# Designing an antibody Fv against nitrogen regulation protein NR(I)

The target is nitrogen regulation protein NR(I) from Planctomycetia.

Target sequence: MNTPAVRKINVVVVDDDPAMKRLLEQMLLTNFGDSLNLWAFTDPHEAQQWMDQICCDLLISDIEMPEIDGMGMLIFAKRRNAWTQVIFLTGHSSWDRVTEAIENGASDFLLKPLDKSELIKLINQELERFVRWQTALRGKRAAAT

Starting Fv, with heavy (H:) and light (L:) chains each numbered sequentially: VH: QVQLQESGPGLVKPSETLSLTCTVSGFSVTRSLLHWVRQAPGKGLEWLGVILTPNTAIYNTPFTSRLTISVDTSKNQFSLKLSSVTAADTAVYYCARMRSGSNWHWGQGTLVTVSS VL: EIVLTQSPDFQSVTPKEKVTITCRASQSVGNNLHWYQQKPDQSPKLLIKHASTLLSGIPSRFSGSGSGTDFTLTINSLEAEDAATYYCQQAFSLPITFGQGTKLEIK

Predicted structure:
């Protein structure tokens, strides 16, 4: 079955470390630039303000950040759109936070230091999930027309 | 009502792959934080790894090249595979659920002996 | 990796006496230190989580204390059924680690 055309996935990246944010931004654009729309932030307040303006499909967030941590970002994203997938970046000293995140609906995790192959694998899985979701929505919309 | 039960062969030959299944009930396998721990006879407890989601498992460093932990959501089963075993891998193997905010649950354990 | 060192490794104890077991972490684990009891041929049983929180159904003679790097499990009046091996475990960071164990026997 041919896959119908779908809109680009809207991806938001949040990490208070500017070097990590830049690394993620470069990896995502280099490997997926034609397949996604990307906004990257070091300030979670700015990220939340942007997510009020756009439909966020995938949030990639550091699990530990000042003021608004990853749990705050998870709750915020799910309150806007229940289908928003949330992937956390985590270090080995964040185990309690990883446990809490899973219990509250996190979709997946990436361990620091980042492995490029694991990032690519996980984003491909999220893209495939997004296409299936959007195909179902376009099918329903086409039928109603 | 949470229950965990390990199963698998009790004897494995050296250099082969040890395969175990943890069958669970009373909770969802997709968001369960299932751990594998082993205990060699007369020795202490050794953490092997945890599966966080169907896509993500974390392994203790000595096992990263030999260990695979996975889940079959349709069967409510977790699996452990440990390749290239030696006598040092003889142990009782436990699956365990360790969640914040709830009681932690351990399976009964299954002894695996690695011998010619 | 965080190493947990228990003391003593072994203790033979008269019933009704007080028993103290210590656990020292190689770096701070905050309150993420948990105590287990294991009897022969049984799986580990959680007694205390987060240093001092006694689990439902565990006798009140068990208590835990400490934070950071130094932790204590206390049995205030030993019963015969308390003969077992005791382990501390940290869940502050991966890998999850256990102490080497403390075996208690009844005199």
């Amino acid at each position: 079955m041919n896959t119908p055309a779908v809109r680009k996935i809207n991806v938001v990246v949040v990490d208070d470390d500017p070097a990590m944010k830049r690394l993620l931004e470069q990896m995502l654009l280099t490997n997926f630039g034609d397949s996604l729309n990307l906004w990257a932030f070091t300030d979670p307040h700015e990220a939340q303000q942007w997510m009020d303006q756009i439909c966020c499909d995938l949030l990639i967030s550091d699990i530990e950040m000042p003021e608004i941590d990853g749990m705050g970002m998870l709750i915020f994203a799910k309150r806007r759109n229940a289908w928003t997938q949330v992937i956390f970046l985590t270090g080995h000293s964040s185990w309690d936070r990883v446990t809490e995140a899973i219990e509250n609906g996190a979709s997946d995790f990436l361990l620091k230091p980042l492995d490029k192959s694991e990032l690519i694998k996980l984003i491909n899985q999220e893209l495939e999930r997004f296409v299936r979701w959007q195909t179902a929505l376009r099918g329903k919309r086409a039928a109603a027309t | 009502q949470v229950q965990l039960q390990e199963s698998g062969p009790g004897l494995v030959k050296p250099s082969e792959t040890l395969s175990l299944t943890c069958t669970v009930s009373g909770f969802s396998v997709t968001r369960s934080l299932l751990h594998w721990v082993r205990q060699a006879p007369g020795k202490g407890l050794e953490w092997l790894g945890v599966i966080l989601t169907p896509n993500t498992a974390i392994y203790n460093t000595p096992f990263t090249s030999r260990l695979t932990i996975s889940v079959d959501t349709s069967k409510n089963q977790f699996s452990l595979k440990l390749s290239s075993v030696t006598a040092a891998d003889t142990a009782v193997y436990y699956c365990a659920r360790m969640r914040s905010g709830s009681n932690w649950h351990w399976g009964q354990g299954t002894l695996v002996t690695v011998s010619s | 990796e965080i190493v947990l060192t228990q003391s003593p490794d072994f203790q033979s104890v008269t019933p009704k006496e007080k028993v103290t077991i210590t656990c020292r972490a190689s770096q701070s684990v905050g309150n993420n230190l948990h105590w287990y009891q294991q009897k022969p041929d049984q799986s580990p049983k959680l007694l205390i989580k987060h240093a001092s929180t006694l689990l439902s159904g565990i006798p009140s003679r068990f208590s835990g204390s400490g934070s950071g790097t130094d932790f204590t499990l206390t049995i205030n009046s030993l019963e015969a059924e308390d003969a077992a091996t005791y382990y501390c475990q940290q869940a502050f960071s991966l890998p999850i680690t256990f102490g080497q164990g403390t075996k208690l026997e009844i005199k």

Every gain, loss and tie described here is a computational estimate, and the structures too are modelled rather than measured.

## The heavy-chain contacts and the light-chain rim

Step 1 is H:R31K/H:L52D/L:S93R. H:Arg31 rests against target Gly105, L:Ser93 against target Ser93, and H:Leu52 among target Trp95, Val98, Ile102 and Phe109. The variant underperforms the start in silico and cannot be placed reliably on the target. A carboxylate in that hydrophobic patch is the likeliest problem, though the changes are not separated.

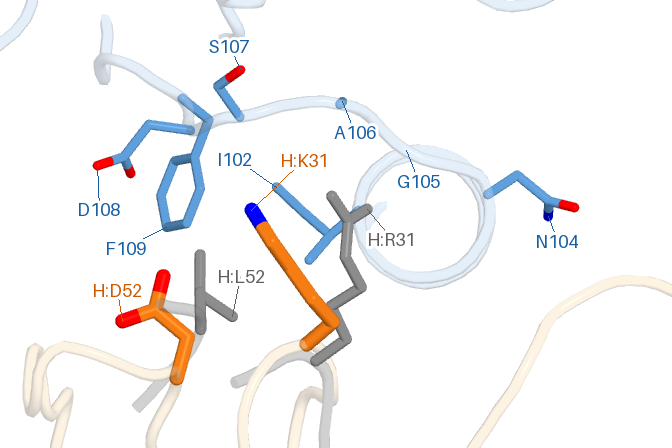
H:L52D and H:R31K, with old side chains gray and new ones orange, near target Ile102, Gly105, Asp108 and Phe109 in blue. These views use one predicted model apiece and draw its polar contacts as dashes; the text follows the consensus of the predictions, so the two can differ.

Step 2, H:R31S/L:L94I, again replaces the arginine beside target Gly105, along with a leucine that leans on target Trp95 and shares a backbone hydrogen bond with target His92. Predicted affinity falls. There is no dependable model of the complex, but a β-branched isoleucine might fit less well where the backbones meet.

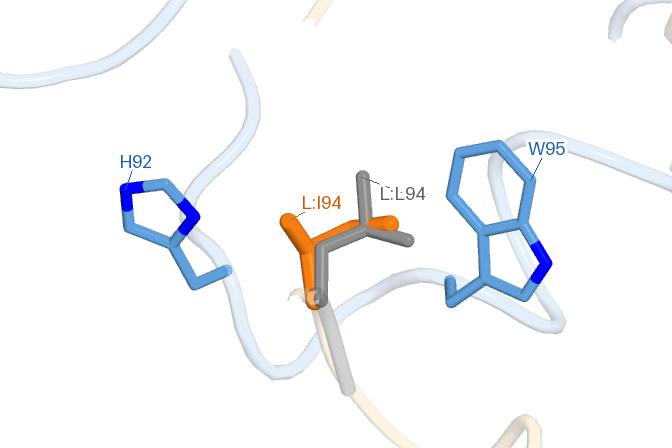
L:L94I beside target His92 and Trp95.

In step 3, H:R31K/H:I58V alters the contacts with target Gly105 and Leu111, respectively. The pair is predicted to be deleterious, so the start remains the best design so far. The binding geometry is uncertain; the shorter valine may reach Leu111 poorly, or the lysine may be responsible.

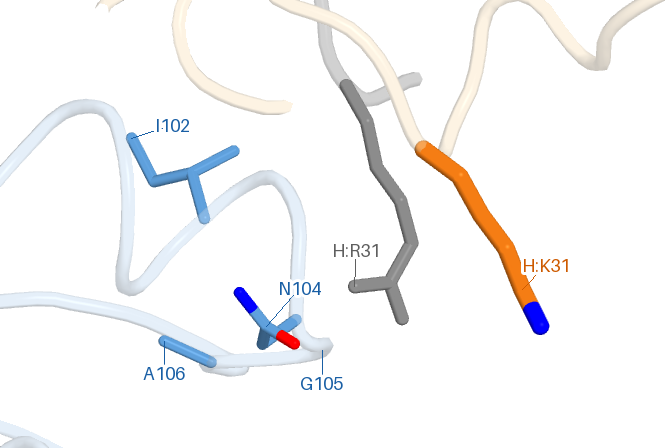
H:R31K near target Ile102, Asn104, Gly105 and Ala106.

Step 4 is H:S100H/L:S93H. H:Ser100 hydrogen-bonds to target Glu103 through both backbone and hydroxyl, while L:Ser93 lies against target Ser93. The result is about neutral in silico, and the changes are not kept. Without a trustworthy placement, it is unclear how the rings are accommodated.

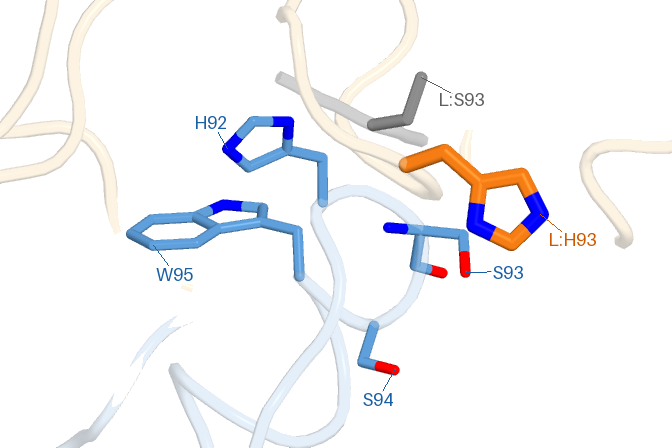
L:S93H beside target His92, Ser93, Ser94 and Trp95.

Step 5 makes H:R31N/L:N32S/L:F92K. H:Arg31 contacts target Gly105, L:Asn32 hydrogen-bonds to target Asp96, and L:Phe92 only grazes target Ser93 and Trp95. This variant outperforms the start in silico and becomes the best design so far.

L:Lys92 forms a salt bridge with target Asp96 and a backbone hydrogen bond with Trp95. Nearby, L:Ala91 gains a backbone bond to Asp96, and L:Ile96 settles against Trp95. H:Asn31 has no stable contact, and L:Ser32 merely brushes Asp96. Trading an underused ring for a complementary charge plausibly draws CDR-L3 onto the target helix, although the credit belongs to the set.

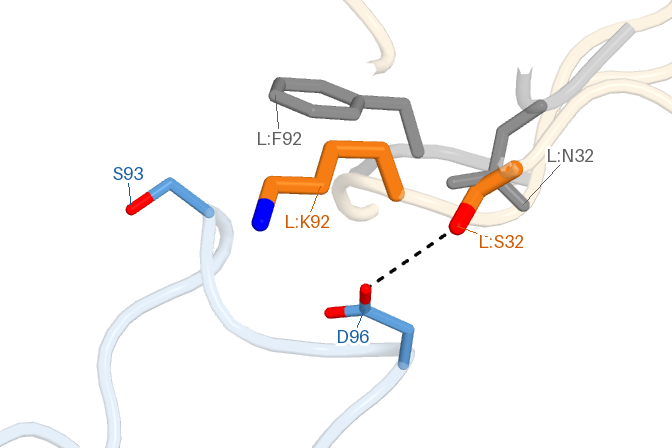
L:F92K and L:N32S with target Ser93 and Asp96.

## Along the target helix from Trp95 to Glu103

Step 6, H:N31G/L:A91S, changes an asparagine with no steady partner and the alanine whose backbone bonds to target Asp96. Predicted affinity holds about level, and the step 5 design stays. H:Gly31 skims target Ile102, and L:Ser91 keeps the bond, as one might expect of a main-chain interaction.

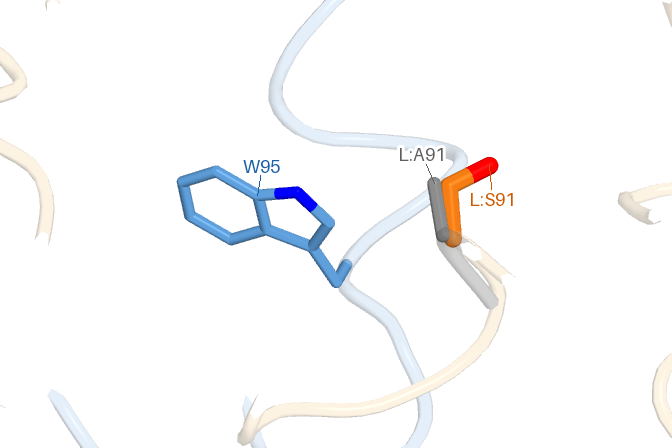
L:A91S next to target Trp95.

Step 7 is H:L33H/L:S93D. H:Leu33 sits on target Thr99 and Ile102, whereas L:Ser93 now only lightly touches target His92, Ser93 and Trp95. The variant is inferior by the score and yields no reliable complex. Histidine may be too polar for this helix face, and the aspartate may be unwelcome near an acidic surface.

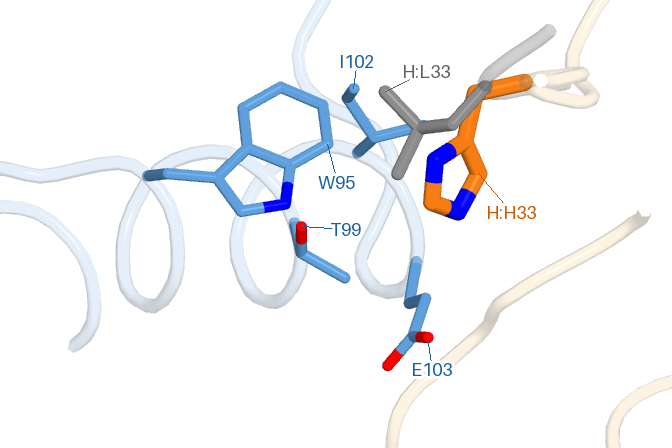
H:L33H among target Trp95, Thr99, Ile102 and Glu103.

In step 8, H:N55T/L:K92H/L:S93I replaces an asparagine bonded to target Gln125, the lysine paired with target Asp96, and the lightly engaged serine next to it. Predicted affinity drops. The new contacts are uncertain, but a mostly uncharged histidine would probably be a poor substitute in the salt bridge.

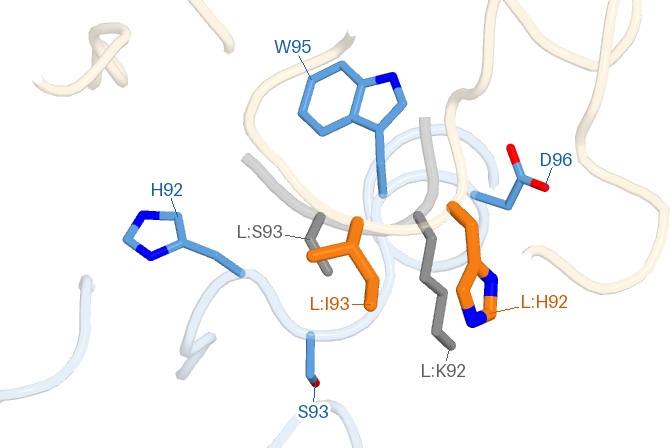
L:K92H and L:S93I with target His92, Ser93, Trp95 and Asp96.

Step 9, H:H35M/H:S100N, changes a histidine at the fringe of target Trp95 and the serine holding target Glu103. It underperforms in silico. H:Met35 stays marginal, and H:Asn100 retains only the backbone bond. H:Arg99 also loses its packing and salt bridge with Glu103, and L:Ala91 its bond to target Asp96, so the cost may lie in disturbed neighbours.

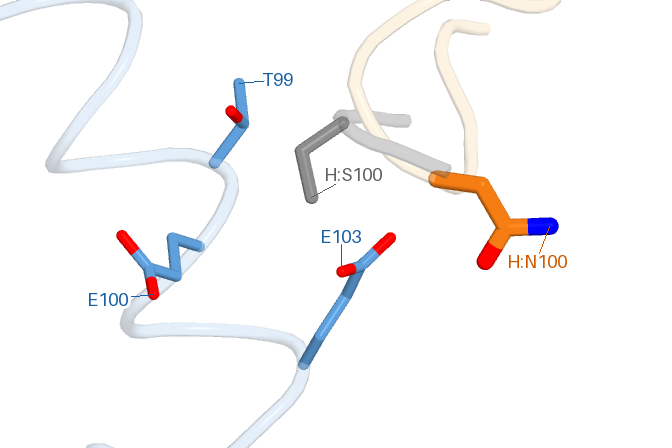
H:S100N near target Thr99, Glu100 and Glu103.

## CDR-H2 and the target strand

Step 10, H:P54R/H:M98A, involves two residues without a persistent target contact. Predicted affinity rises over the step 5 design, and both are carried forward. H:Arg54 just reaches target Asp108 and Gln125, H:Thr56 switches from target Asp108 to Glu118, and L:Lys92 adds a bond to the backbone of target Ser93. Meanwhile H:Leu33 leaves target Ile102, and H:Leu52 leaves Trp95.

These mixed contacts do not clearly explain the gain. Removing proline may let the loop resettle, and a positive charge may suit the acidic surroundings.

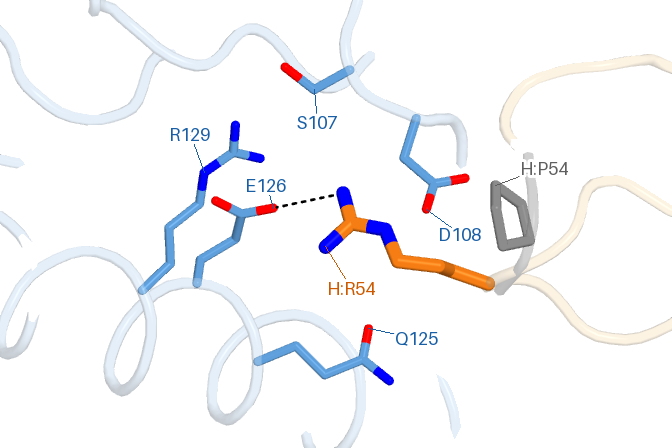
H:P54R with target Asp108, Gln125, Glu126 and Arg129.

Step 11 is H:T56N/H:A57P. The threonine touches and hydrogen-bonds to target Glu118; the alanine has no regular partner. The pair is superior by the score and gives the new best design so far. H:Asn56 bonds to target Asp108 and the backbone of Phe109. H:Leu33 regains target Ile102, the H:Asn55 backbone bonds to target Lys121, and L:Leu94 reaches target Leu111. H:Pro57 makes no steady contact, so any contribution probably comes from stiffening the loop.

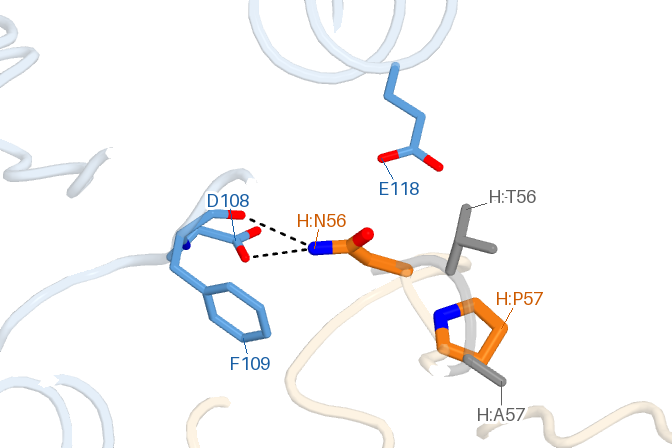
H:T56N and H:A57P near target Asp108, Phe109 and Glu118.

Step 12 introduces H:I58H/H:G101L. H:Ile58 lies across target Phe109 and Leu111, and the H:Gly101 backbone bonds to target Glu103. Predicted affinity falls sharply. Both new residues keep those contacts, and only the packing of H:Arg54 against target Gln125 is lost, which hardly explains so large a drop. Burying a polar ring, or straining a loop that needs glycine, could be the cause.

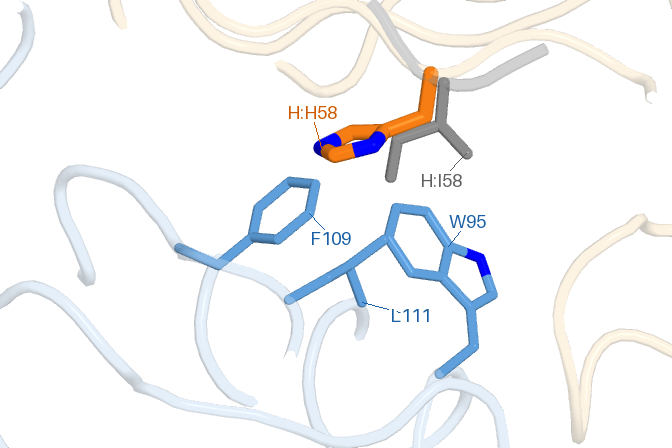
H:I58H against target Trp95, Phe109 and Leu111.

Step 13 is H:L52E/L:A91V. The leucine now covers target Ile102, Asp108 and Phe109, and the alanine has its backbone bond to target Asp96. The combination is predicted to be strongly deleterious. L:Val91 keeps the bond, but H:Glu52 puts a negative charge next to Asp108, and the Fv shifts, losing contacts from H:Asn55, L:Leu94 and L:Ile96 to target Lys121, Leu111 and Trp95, respectively. Together with step 1, this suggests that an acid at H:52 both spoils hydrophobic packing and repels the target.

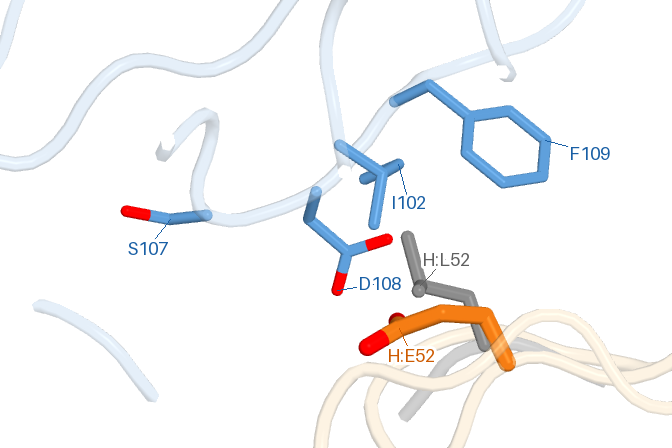
H:L52E near target Ile102, Ser107, Asp108 and Phe109.

Step 14 applies H:S32Q/H:N56T to the step 11 design. H:Ser32 has no consistent contact, while H:Asn56 bonds to target Asp108 and Phe109. The variant outperforms its parent in silico and is kept.

The restored H:Thr56 returns to target Glu118, and H:Asn55 takes over Asp108. H:Leu33 adds packing against target Val98, and H:Arg99 against Glu103. The step 11 contacts with target Lys121 and Leu111 disappear, as does the L:Lys92 salt bridge. H:Gln32 has no steady contact but may act indirectly. The gain suggests that asparagine at H:56 is dispensable, at least with H:Pro57 and H:Gln32 present.

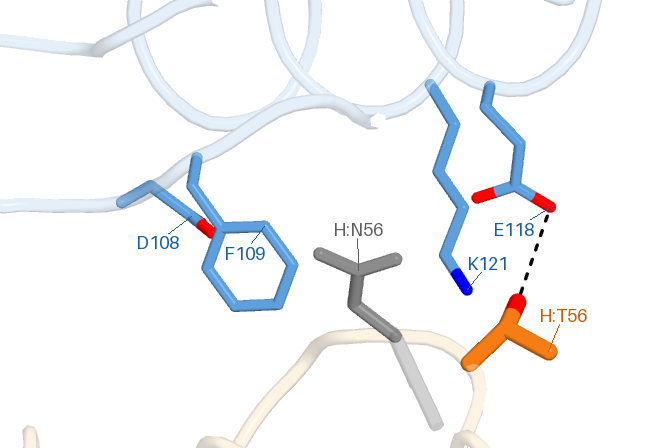
H:N56T with target Asp108, Phe109, Glu118 and Lys121.

## The small residues of CDR-H3 and CDR-L3

Step 15 is H:S100H/L:S93L. H:Ser100 rests on target Glu100 and bonds to Glu103, and L:Ser93 skirts target His92, Ser93 and Trp95. The result is inferior by the score. H:His100 keeps the packing and backbone bond but lacks the side-chain bond, L:Leu93 presses on target Ser93, and H:Ile58 loses target Trp95. Because H:S100H was part of a neutral pair in step 4, the leucine or the changed background may matter more than the histidine itself.

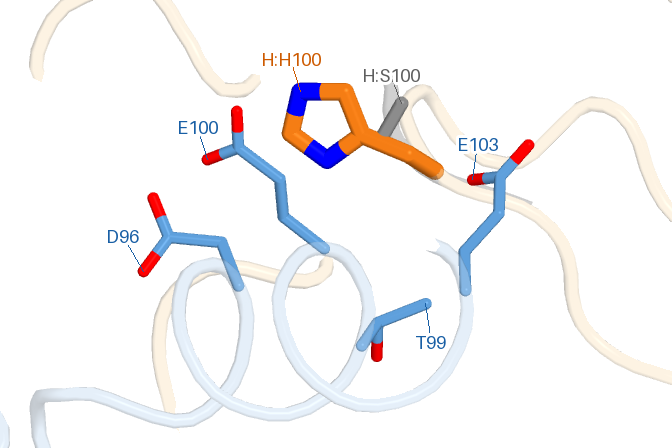
H:S100H near target Asp96, Thr99, Glu100 and Glu103.

Step 16, H:S100A/H:S102G, removes the hydroxyl bonded to target Glu103 and trims a serine with no lasting contact. It is predicted to be roughly neutral and is not adopted. H:Ala100 preserves the Glu100 packing and the backbone bond to Glu103, while H:Gly102 remains unengaged. The hydroxyl therefore seems expendable, and its loss alone is unlikely to explain steps 9 and 15.

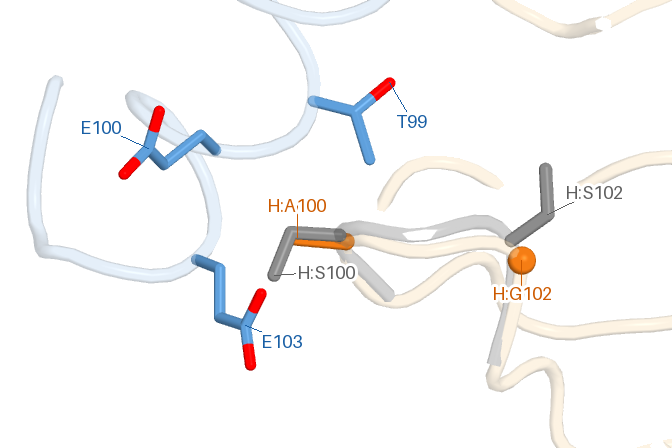
H:S100A and H:S102G beside target Thr99, Glu100 and Glu103.

Step 17 makes H:N31D/L:A91G/L:S93G. H:Asn31 by now bonds to the backbone of target Ala106, L:Ala91 bonds to that of Asp96, and L:Ser93 retains its glancing contacts. Predicted affinity declines. The glycines preserve their predecessors' contacts and the L:Lys92 salt bridge returns, but H:Asp31 only grazes target Ile102. H:Leu33 loses target Val98, H:Ile58 loses Trp95, and H:Ser100 loses its backbone bond to Glu103. Aspartate's lack of a side-chain donor and a more flexible CDR-L3 are both plausible causes.

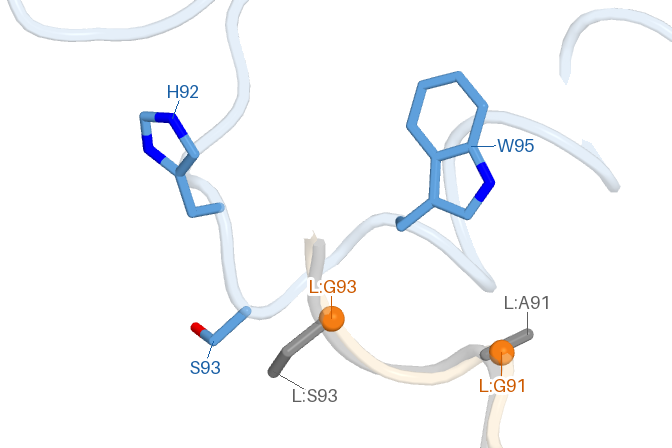
L:A91G and L:S93G with target His92, Ser93 and Trp95.

## The whole interface

The best design overall comes from step 14 and far outperforms the start in silico, with a confidently modelled interface. It carries H:R31N/H:S32Q/H:P54R/H:A57P/H:M98A and L:N32S/L:F92K.

Final sequence: VH: QVQLQESGPGLVKPSETLSLTCTVSGFSVTNQLLHWVRQAPGKGLEWLGVILTRNTPIYNTPFTSRLTISVDTSKNQFSLKLSSVTAADTAVYYCARARSGSNWHWGQGTLVTVSS VL: EIVLTQSPDFQSVTPKEKVTITCRASQSVGNSLHWYQQKPDQSPKLLIKHASTLLSGIPSRFSGSGSGTDFTLTINSLEAEDAATYYCQQAKSLPITFGQGTKLEIK

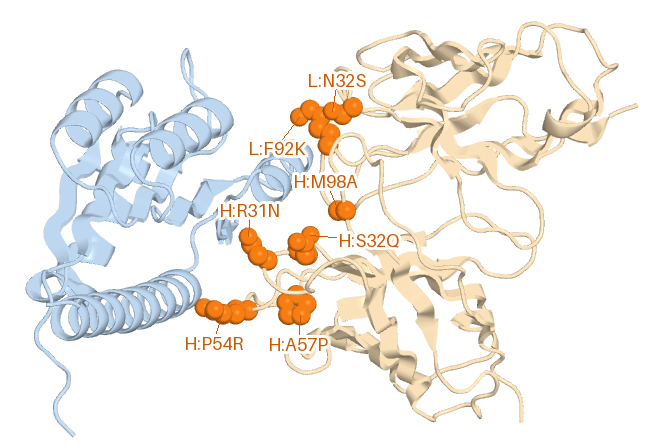
The final complex, with the target pale blue, the binder pale orange and side chains that differ from the start as orange spheres.

The predictions favor a hydrophobic centre, with H:Leu33, H:Val50, H:Leu52, H:Ile58, L:Leu94 and L:Ile96 covering target Trp95, Val98, Ile102, Phe109 and Leu111. Around it, they favor positive charges and hydrogen-bond donors facing the target's acids: H:Arg99 and the H:100 backbone at Glu103, H:Asn55 at Asp108, H:Thr56 at Glu118, and L:Ser32 and L:Lys92 at Asp96. H:Asn31 adds a bond to the backbone of target Ala106, and the preferred CDR-H2 has arginine at H:54, against target Gln125, and proline at H:57.

CDR-L3 holds target His92, Trp95 and Asp96 largely through its backbone, and the best design does without the lysine's salt bridge. Alanine or serine appears sufficient at both L:91 and H:100.

The predictions argue against acids at H:52 and histidine in place of the aliphatic residues at H:33 and H:58, and no variant that replaces L:Ser93 comes out ahead. Since every step combines changes, these preferences are inferred from sets and remain tentative for any single residue.